Nanobody design against a Chloroflexota DinB-like domain-containing protein

The target was a DinB-like domain-containing protein from Chloroflexota.

Target sequence: MRWSANGGAVKELSEYRLKLTNRLAQAAKEFRAACLAVKEPHTPLEDGWTVHQIAVHTRDVDKLVYGLRVHRTAQEENPEFPNFDGNAYLAENYDASESLKDLLDGFVENAEALVELLRALPAEAWSRLSRHTTLGNGLTLQSWVEKDLAHIEEHLETVRKQTRK

Starting nanobody, numbered sequentially along the chain: EVQLLESGGGEVQPGGSLRLSCAASGFTFSDYQMSWYRQAPGKQREWVSIILFTGTTYYAESVKGRFTISRDNAKNTLYLQMSSLRAEDTAVYYCARMPLLRGSDGPGRPPYWGQGTLVTVKP

The two are predicted to dock like this:
């Protein structure tokens, strides 16, 4: 790969994207393992949320929001995304009877499919732009991957922190 | 602007009953898990009861069988029916909107507390 005076940044960016992609797959597996280790997934934790509710929410946001935005930004020219209220969606669609194992298996499968897409993307695709009604313009495909991982990591920490007593 | 306004506190004899209300405004009430807490003089605030957005309820052992939490989503109101009251139930009772998870396009929301209503059970 040949660069002008700015060429060092391209190699570092490629390495960062690889680390981001690899962590996304691993974080999904860690989230599944942490949730399945909970003895009482329907009992509220100290903040009032159950592990089952957290798992459903994390799966839904990954699929319906960040995964969707990555896929669309890869395929469409400068798509515009509406605000998505993940908590309202959870309150409207939550099914306490959904198998925790099955929903988490599906979450990992969706994350692995997204990682496969990311590994197949050419470098310039990571810089493709999108728009969001409240977050503004110029949001790259990379930024949606970063937001997806950050969301998974935060809920992983919530599950680990509240269950480690 | 979020508001939680408790009412229904007062003085009562041992064995008596009171019904507390918490009027909620400024947020989508039905999306939140809701709790009652209480704080007796000189003590730390303690959890009393929670009702999930699914309607499922949980109680502290000290109040189980005597207190009933409920919600009316159409009226944006949380309730606590207290019966068989004891002197140790004397406290300021707080309505709490439990924390909201980090959604998708914004930060999570911290817990929000009402101003409280005093319940005094005479010795």
């Amino acid at each position: 790969m040949r660069w002008s005076a700015n060429g060092g940044a391209v190699k570092e960016l490629s390495e960062y994207r690889l680390k981001l992609t690899n962590r996304l797959a691993q974080a999904a597996k860690e989230f599944r393992a942490a949730c399945l280790a909970v003895k009482e997934p329907h009992t509220p934790l100290e903040d009032g949320w159950t592990v089952h509710q957290i798992a459903v929410h994390t799966r839904d946001v990954d699929k319906l929001v960040y995964g969707l935005r990555v896929h669309r930004t890869a395929q469409e020219e400068n798509p515009e995304f509406p605000n998505f209220d993940g908590n309202a969606y959870l309150a409207e669609n939550y099914d306490a009877s959904e198998s925790l194992k099955d929903l988490l298996d599906g979450f990992v499968e969706n994350a692995e499919a997204l990682v496969e897409l990311l590994r197949a993307l050419p470098a310039e695709a990571w810089s493709r732009l999108s728009r969001h009604t409240t977050l503004g313009n110029g949001l790259t495909l990379q930024s949606w991957v970063e937001k997806d991982l950050a969301h998974i990591e935060e809920h992983l920490e919530t599950v680990r922190k509240q269950t480690r007593k | 602007e979020v508001q939680l306004l408790e009412s229904g506190g007062g003085e009562v004899q041992p064995g008596g009953s009171l019904r507390l209300s918490c009027a909620a405004s400024g947020f989508t009430f039905s999306d939140y898990q809701m709790s009652w807490y209480r704080q007796a003089p000189g003590k730390q605030r303690e959890w009393v009861s929670i009702i999930l957005f699914t309607g499922t309820t949980y109680y502290a052992e000290s109040v189980k069988g005597r207190f009933t939490i409920s919600r009316d989503n159409a009226k944006n109101t949380l309730y606590l029916q207290m019966s068989s009251l004891r002197a140790e139930d004397t406290a300021v009772y707080y309505c709490a909107r439990m924390p909201l998870l980090r959604g998708s396009d914004g930060p999570g929301r911290p817990p929000y507390w009402g101003q409280g209503t005093l319940v005094t059970v005479k010795p």

All structures and binding changes described here were computed, not measured.

The first trial took the starting nanobody as the template and changed leucine 100 to glutamine, leucine 101 to isoleucine and serine 104 to phenylalanine, all in CDR3. Binder Leu100 had rested on target Asn87, Leu101 among target Trp49, Ile54, His57 and His155, and Ser104 had hydrogen-bonded to target Tyr66 and Phe84. With these mutations, the binder was predicted to bind far less tightly. No reliable pose emerged, so the cause remained unclear.

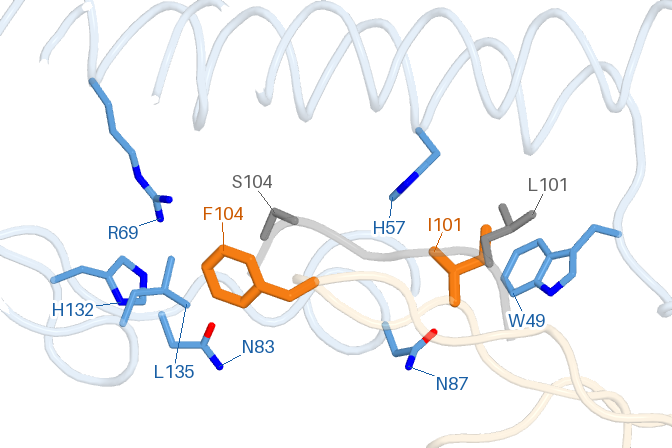
Serine 104 to phenylalanine and leucine 101 to isoleucine, with old side chains gray, new ones orange and target residues, including Trp49, His57 and Asn87, blue. Each close-up shows one of several predicted models, with close polar atoms joined by dashes; the discussion ignores those that don't recur across predictions.

Trial 2 combined phenylalanine 53 to tyrosine, leucine 100 to glutamine and aspartate 105 to asparagine. Binder Phe53, in CDR2, had nestled against target Trp49, Gln53, Leu90, Ala91 and Tyr94, while Asp105 had formed a salt bridge with target Arg69 and hydrogen bonds with target Phe84 and His132. Predicted binding was greatly diminished. The binder could not be placed with confidence, and no single mutation could be blamed.

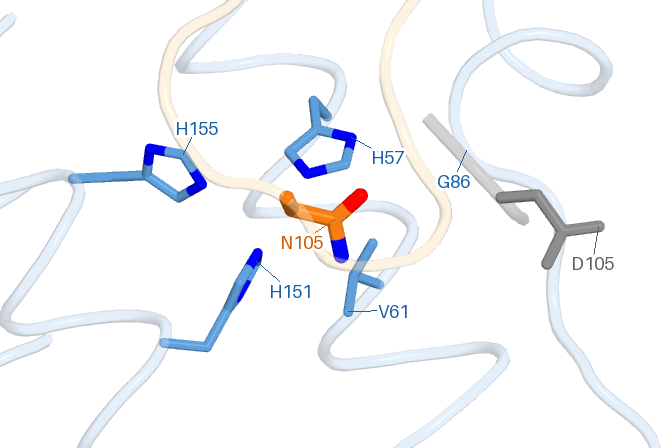
Aspartate 105 to asparagine near target His57, His151 and His155, with the old binder overlaid on the new pose.

Trial 3 changed arginine 102 to aspartate. This CDR3 arginine had paired with target Glu154, and its backbone had hydrogen-bonded to target His57, His151 and His155. Taken on its own, the mutation was predicted to strongly disfavor binding. The pose became uncertain, but a negative charge beside target Glu154 would plausibly have been repelled.

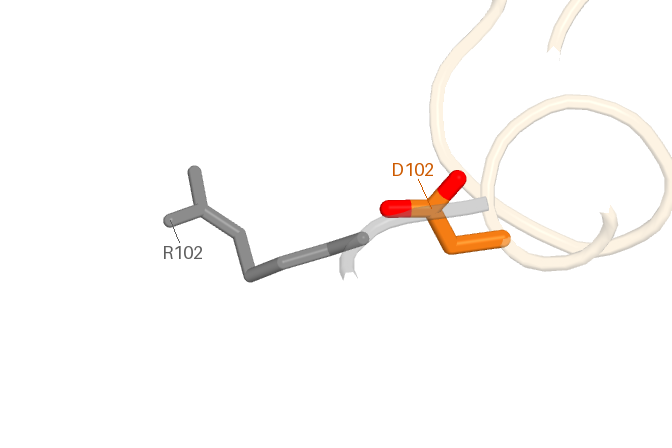
Arginine 102 to aspartate, with the old binder overlaid on the new pose.

Trial 4 changed glutamine 33 to asparagine in CDR1, where the glutamine had hydrogen-bonded to target Gln53 and the backbone of target Gly48. The model indicated severely impaired binding. Binder Asn33 kept the bond to Gly48 but not to Gln53, and binder Ser104 lost its bond to target Tyr66. One carbon shorter, the side chain probably could not bridge both partners.

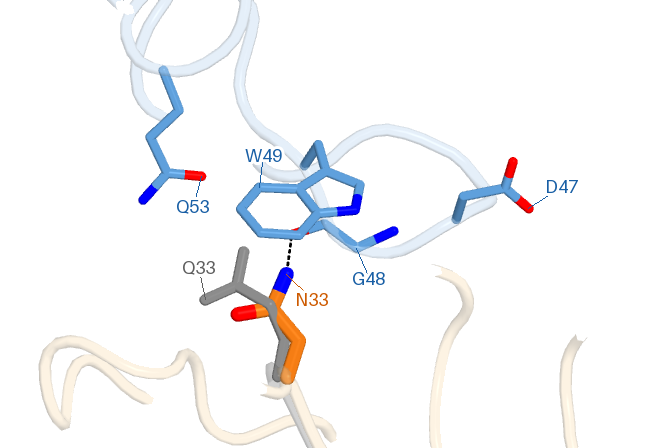
Glutamine 33 to asparagine beside target Asp47, Gly48, Trp49 and Gln53.

Trial 5 changed aspartate 105 to serine, at the contact with target Arg69, Asn83, Phe84 and His132. With serine there, the binder was expected to bind much less tightly. Those contacts gave way to a backbone hydrogen bond with target Glu154, and neighboring binder residues lost bonds to target His151 and Tyr66. The aspartate had probably steadied this particular loop arrangement, and nothing here made up for it.

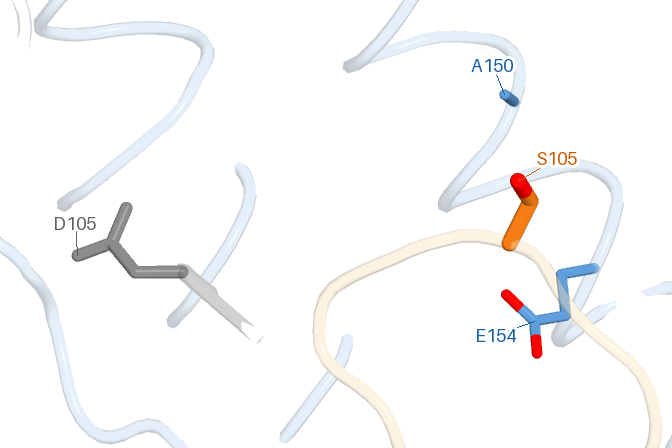
Aspartate 105 to serine near target Ala150 and Glu154, with the old binder overlaid on the new pose.

Trial 6 examined tyrosine 58 to phenylalanine, proline 99 to glycine and aspartate 105 to glutamate. Binder Tyr58 had hydrogen-bonded to the target His42 backbone and leaned on target Pro44, while Pro99 had met target Asp47 and Trp49. Modelled binding fell sharply, leaving no dependable pose. The missing hydroxyl, looser backbone or longer acid could each have contributed.

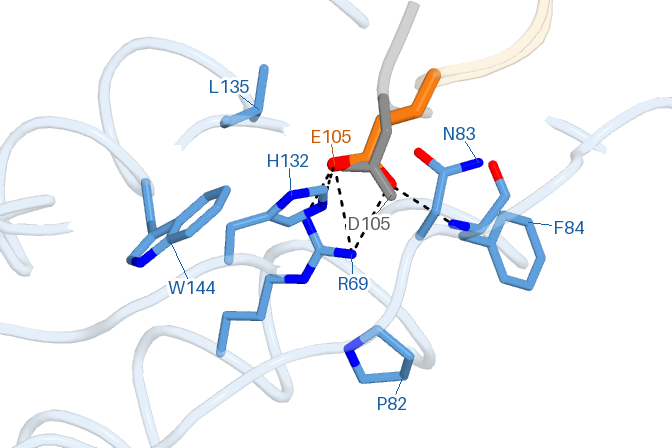
Aspartate 105 to glutamate near target Arg69, Asn83, Phe84 and His132.

Trial 7 changed phenylalanine 53 to valine, glycine 103 to alanine and serine 104 to threonine. Binder Gly103 had only grazed target His57, Val61, Asn87 and His151. Taken together, the mutations were predicted to weigh heavily against binding. Without a trustworthy pose, lost aromatic packing and a crowded CDR3 remained conjectures.

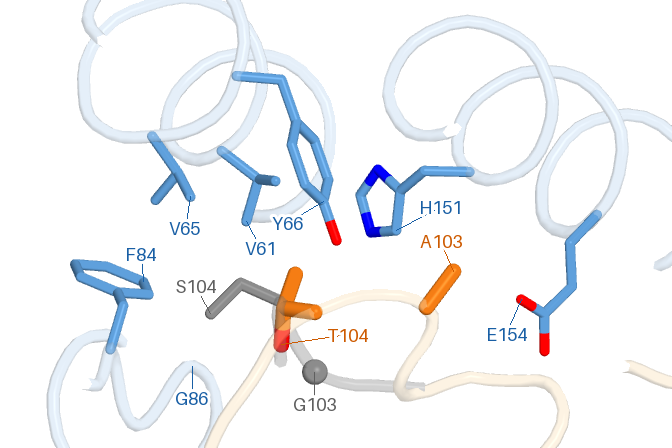
Serine 104 to threonine and glycine 103 to alanine near target Val61, Val65, Tyr66 and Phe84.

Trial 8 changed only proline 99 to asparagine. The proline had lain against target Asp47, its backbone hydrogen-bonded to target Trp49. The prediction was for much weaker binding. No clear pose resulted, but the rigid ring may have held CDR3 in shape, which neither asparagine nor the earlier glycine would do.

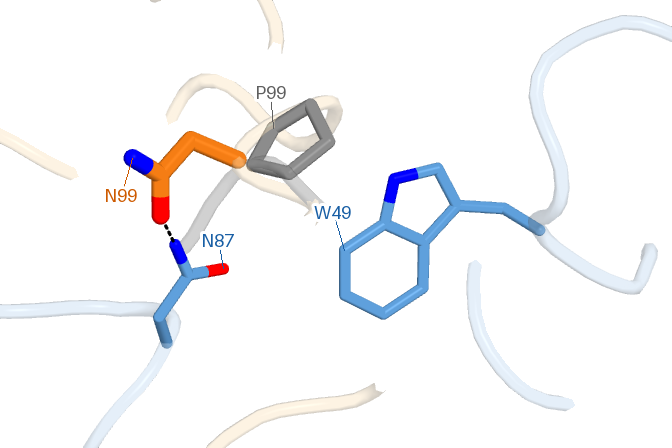
Proline 99 to asparagine near target Trp49 and Asn87, with the old binder overlaid on the new pose.

Trial 9 changed methionine 98 to proline, leucine 100 to phenylalanine and arginine 102 to aspartate, at contacts with target Asp47, Asn87 and Glu154 respectively. With this set, the binder was predicted to hold far less tightly, and its placement was unresolved. The aspartate had been damaging alone, so little could be learned about the other mutations.

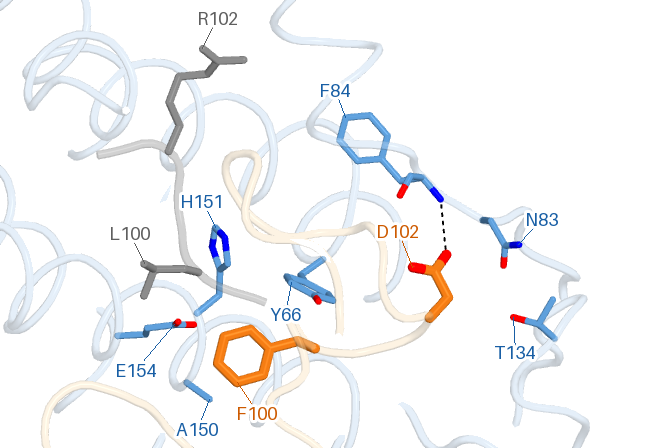
Arginine 102 to aspartate and leucine 100 to phenylalanine near target Tyr66, Phe84 and Glu154, with the old binder overlaid on the new pose.

Trial 10 examined aspartate 31 to isoleucine, leucine 100 to asparagine and aspartate 105 to serine. Binder Asp31, in CDR1, had touched target Ala91, Leu100 had touched target Asn87, and Asp105 had paired with target Arg69. Predicted binding was enhanced, and this design became the template. The pose shifted: binder Ile31 spread across target Asn87, Ala88 and Ala91, Asn100 stayed on target Asn87, and Ser105 merely brushed target Glu154. Binder Arg102 lost its backbone bonds to target His57 and His151 and its packing against Glu154. Isoleucine plausibly suited the alanines of this target helix better than a charged residue, though it was never tested alone. Since serine 105 had fared badly by itself, its effect apparently depended on the accompanying mutations.

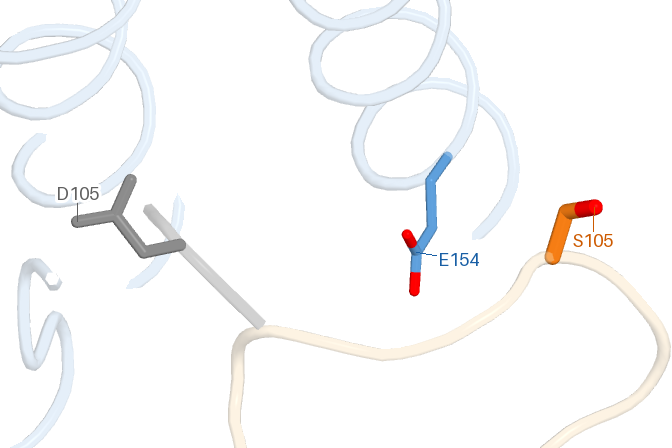
Aspartate 105 to serine near target Glu154, with the old binder overlaid on the new pose.

Trial 11 changed tyrosine 32 to threonine, tyrosine 58 to aspartate and leucine 101 to glutamine. In the new template, Tyr32 had skimmed target Asn87, Tyr58 had held target His42 and Pro44, and Leu101 had pressed against target Trp49 and His57. As a group, the mutations strongly disfavored modelled binding. No credible pose remained, possibly because polar side chains had replaced ones that packed against target rings.

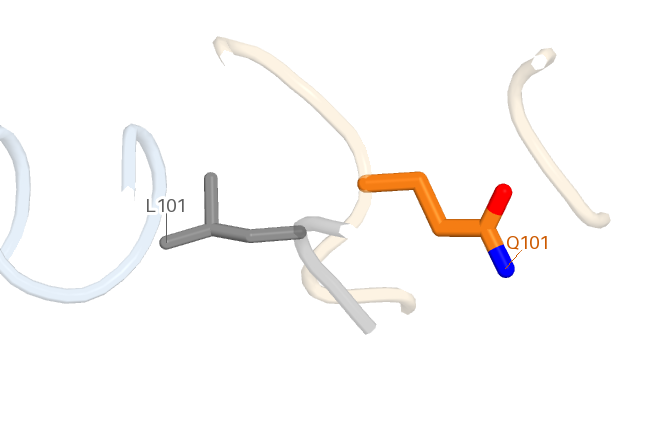
Leucine 101 to glutamine, with the old binder overlaid on the new pose.

Trial 12 changed leucine 101 to alanine, glycine 103 to threonine and proline 107 to alanine. Unlike the packed leucine, binder Gly103 and Pro107 had scarcely reached target Glu154 and Lys161 respectively. The model returned greatly impaired binding and no settled pose. Shortening the leucine was a plausible cause, but was not isolated.

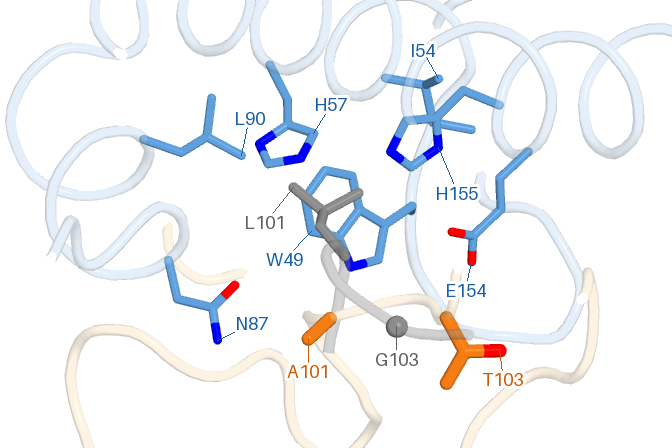
Leucine 101 to alanine and glycine 103 to threonine near target Trp49, His57 and Glu154.

Trial 13 changed phenylalanine 53 to tryptophan, serine 104 to proline and serine 105 to arginine. The phenylalanine had sat among target Trp49, Leu90, Ala91 and Tyr94, while both serines had lightly touched target Glu154. With these mutations, the binder was computed to bind far more weakly. Its pose was too uncertain to distinguish an oversized ring from a distorted loop.

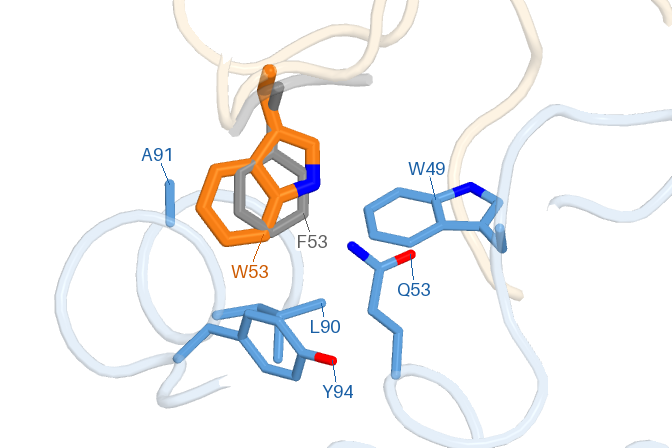
Phenylalanine 53 to tryptophan among target Trp49, Gln53, Leu90, Ala91 and Tyr94.

Trial 14 examined arginine 102 to proline. In this template, the arginine had made only glancing contact with target His57, Phe84 and Asn87. Predicted binding was strengthened, and the mutation joined the template. Binder Pro102 lay against target Glu154 and His155, and its backbone hydrogen-bonded to target His57, His151 and His155, as the starting arginine's had. Binder Ser104 also gained packing against target Gly86 and hydrogen bonds to target Asn87. Proline probably fixed the backbone in a shape that suited the histidines, making the original salt bridge dispensable.

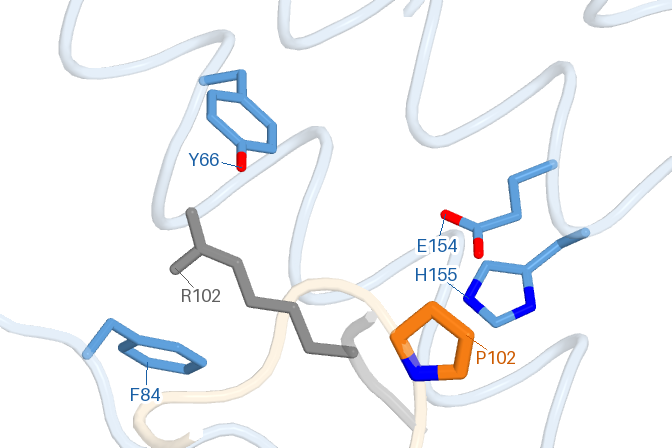
Arginine 102 to proline near target Tyr66, Phe84, Glu154 and His155.

Trial 15 changed serine 104 to histidine, at that contact with target Gly86 and Asn87. By itself, the mutation was predicted to disfavor binding. Binder His104 lay instead against target Val65, Tyr66 and Phe84, hydrogen-bonding to the Phe84 backbone. These contacts apparently did not repay the loss of the small hydroxyl residue's bonds to target Asn87.

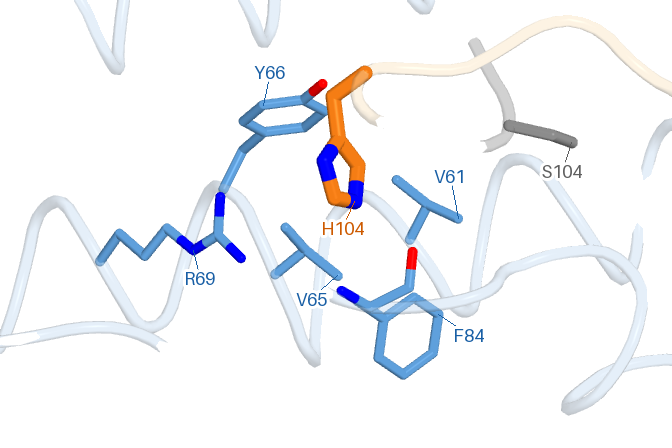
Serine 104 to histidine near target Val65, Tyr66 and Phe84, with the old binder overlaid on the new pose.

Trial 16 changed leucine 101 to serine. The leucine had contacted target Trp49 and His57, with a backbone bond to target Asn87. The model showed severely weakened binding. Binder Ser101 hardly met the target, and Pro102 gained contact with target Trp49 and Ile54 but lost its His57 bond and Glu154 packing. Serine was probably too small and polar to fill the leucine's place, letting the loop slip.

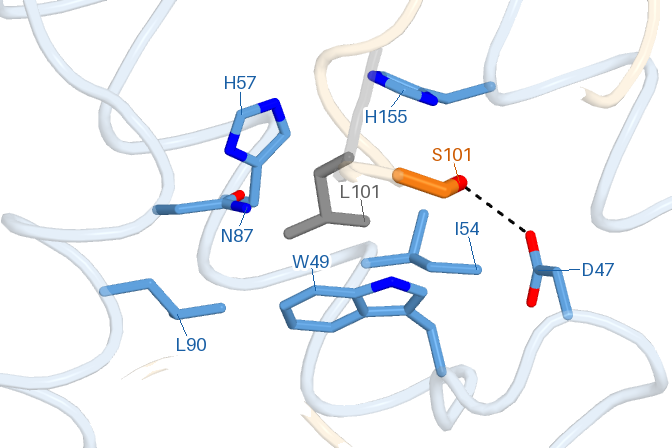
Leucine 101 to serine near target Trp49, Ile54, His57 and Asn87.

The best design came from trial 14 and was predicted to bind far better than the start. It carried aspartate 31 to isoleucine, leucine 100 to asparagine, arginine 102 to proline and aspartate 105 to serine.

Final sequence: EVQLLESGGGEVQPGGSLRLSCAASGFTFSIYQMSWYRQAPGKQREWVSIILFTGTTYYAESVKGRFTISRDNAKNTLYLQMSSLRAEDTAVYYCARMPNLPGSSGPGRPPYWGQGTLVTVKP

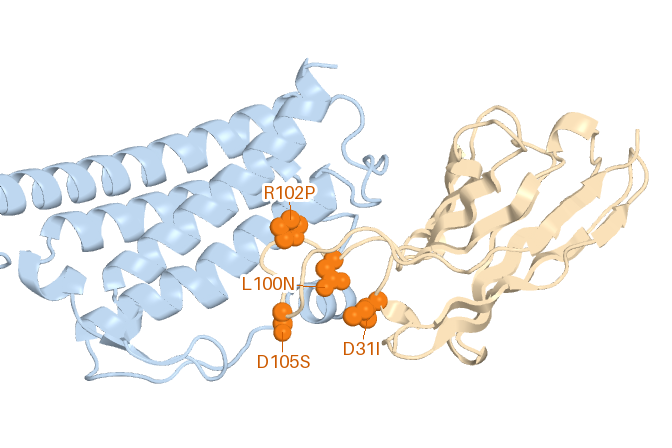
The final complex, with the target pale blue, the binder pale orange and side chains that differ from the start as orange spheres.

The predictions favored a CDR3 with rigid Pro99 against target Asp47, hydrophobic Leu101 against target Trp49 and His57, Pro102 presenting its backbone to the target histidines, and small, polar Ser104 beside target Asn87. In CDR1, they favored the reach of Gln33 to target Gly48 and Gln53. Support for the binder's nonpolar Ile31, aromatic Phe53 and Tyr58, and polar Asn100 and Ser105 came only from contacts and combined mutations. The clearest things to avoid in the binder were an acid at 102, a shorter amide at 33, loss of proline at 99, a small polar residue at 101, histidine at 104, and serine at 105 introduced alone into the starting design.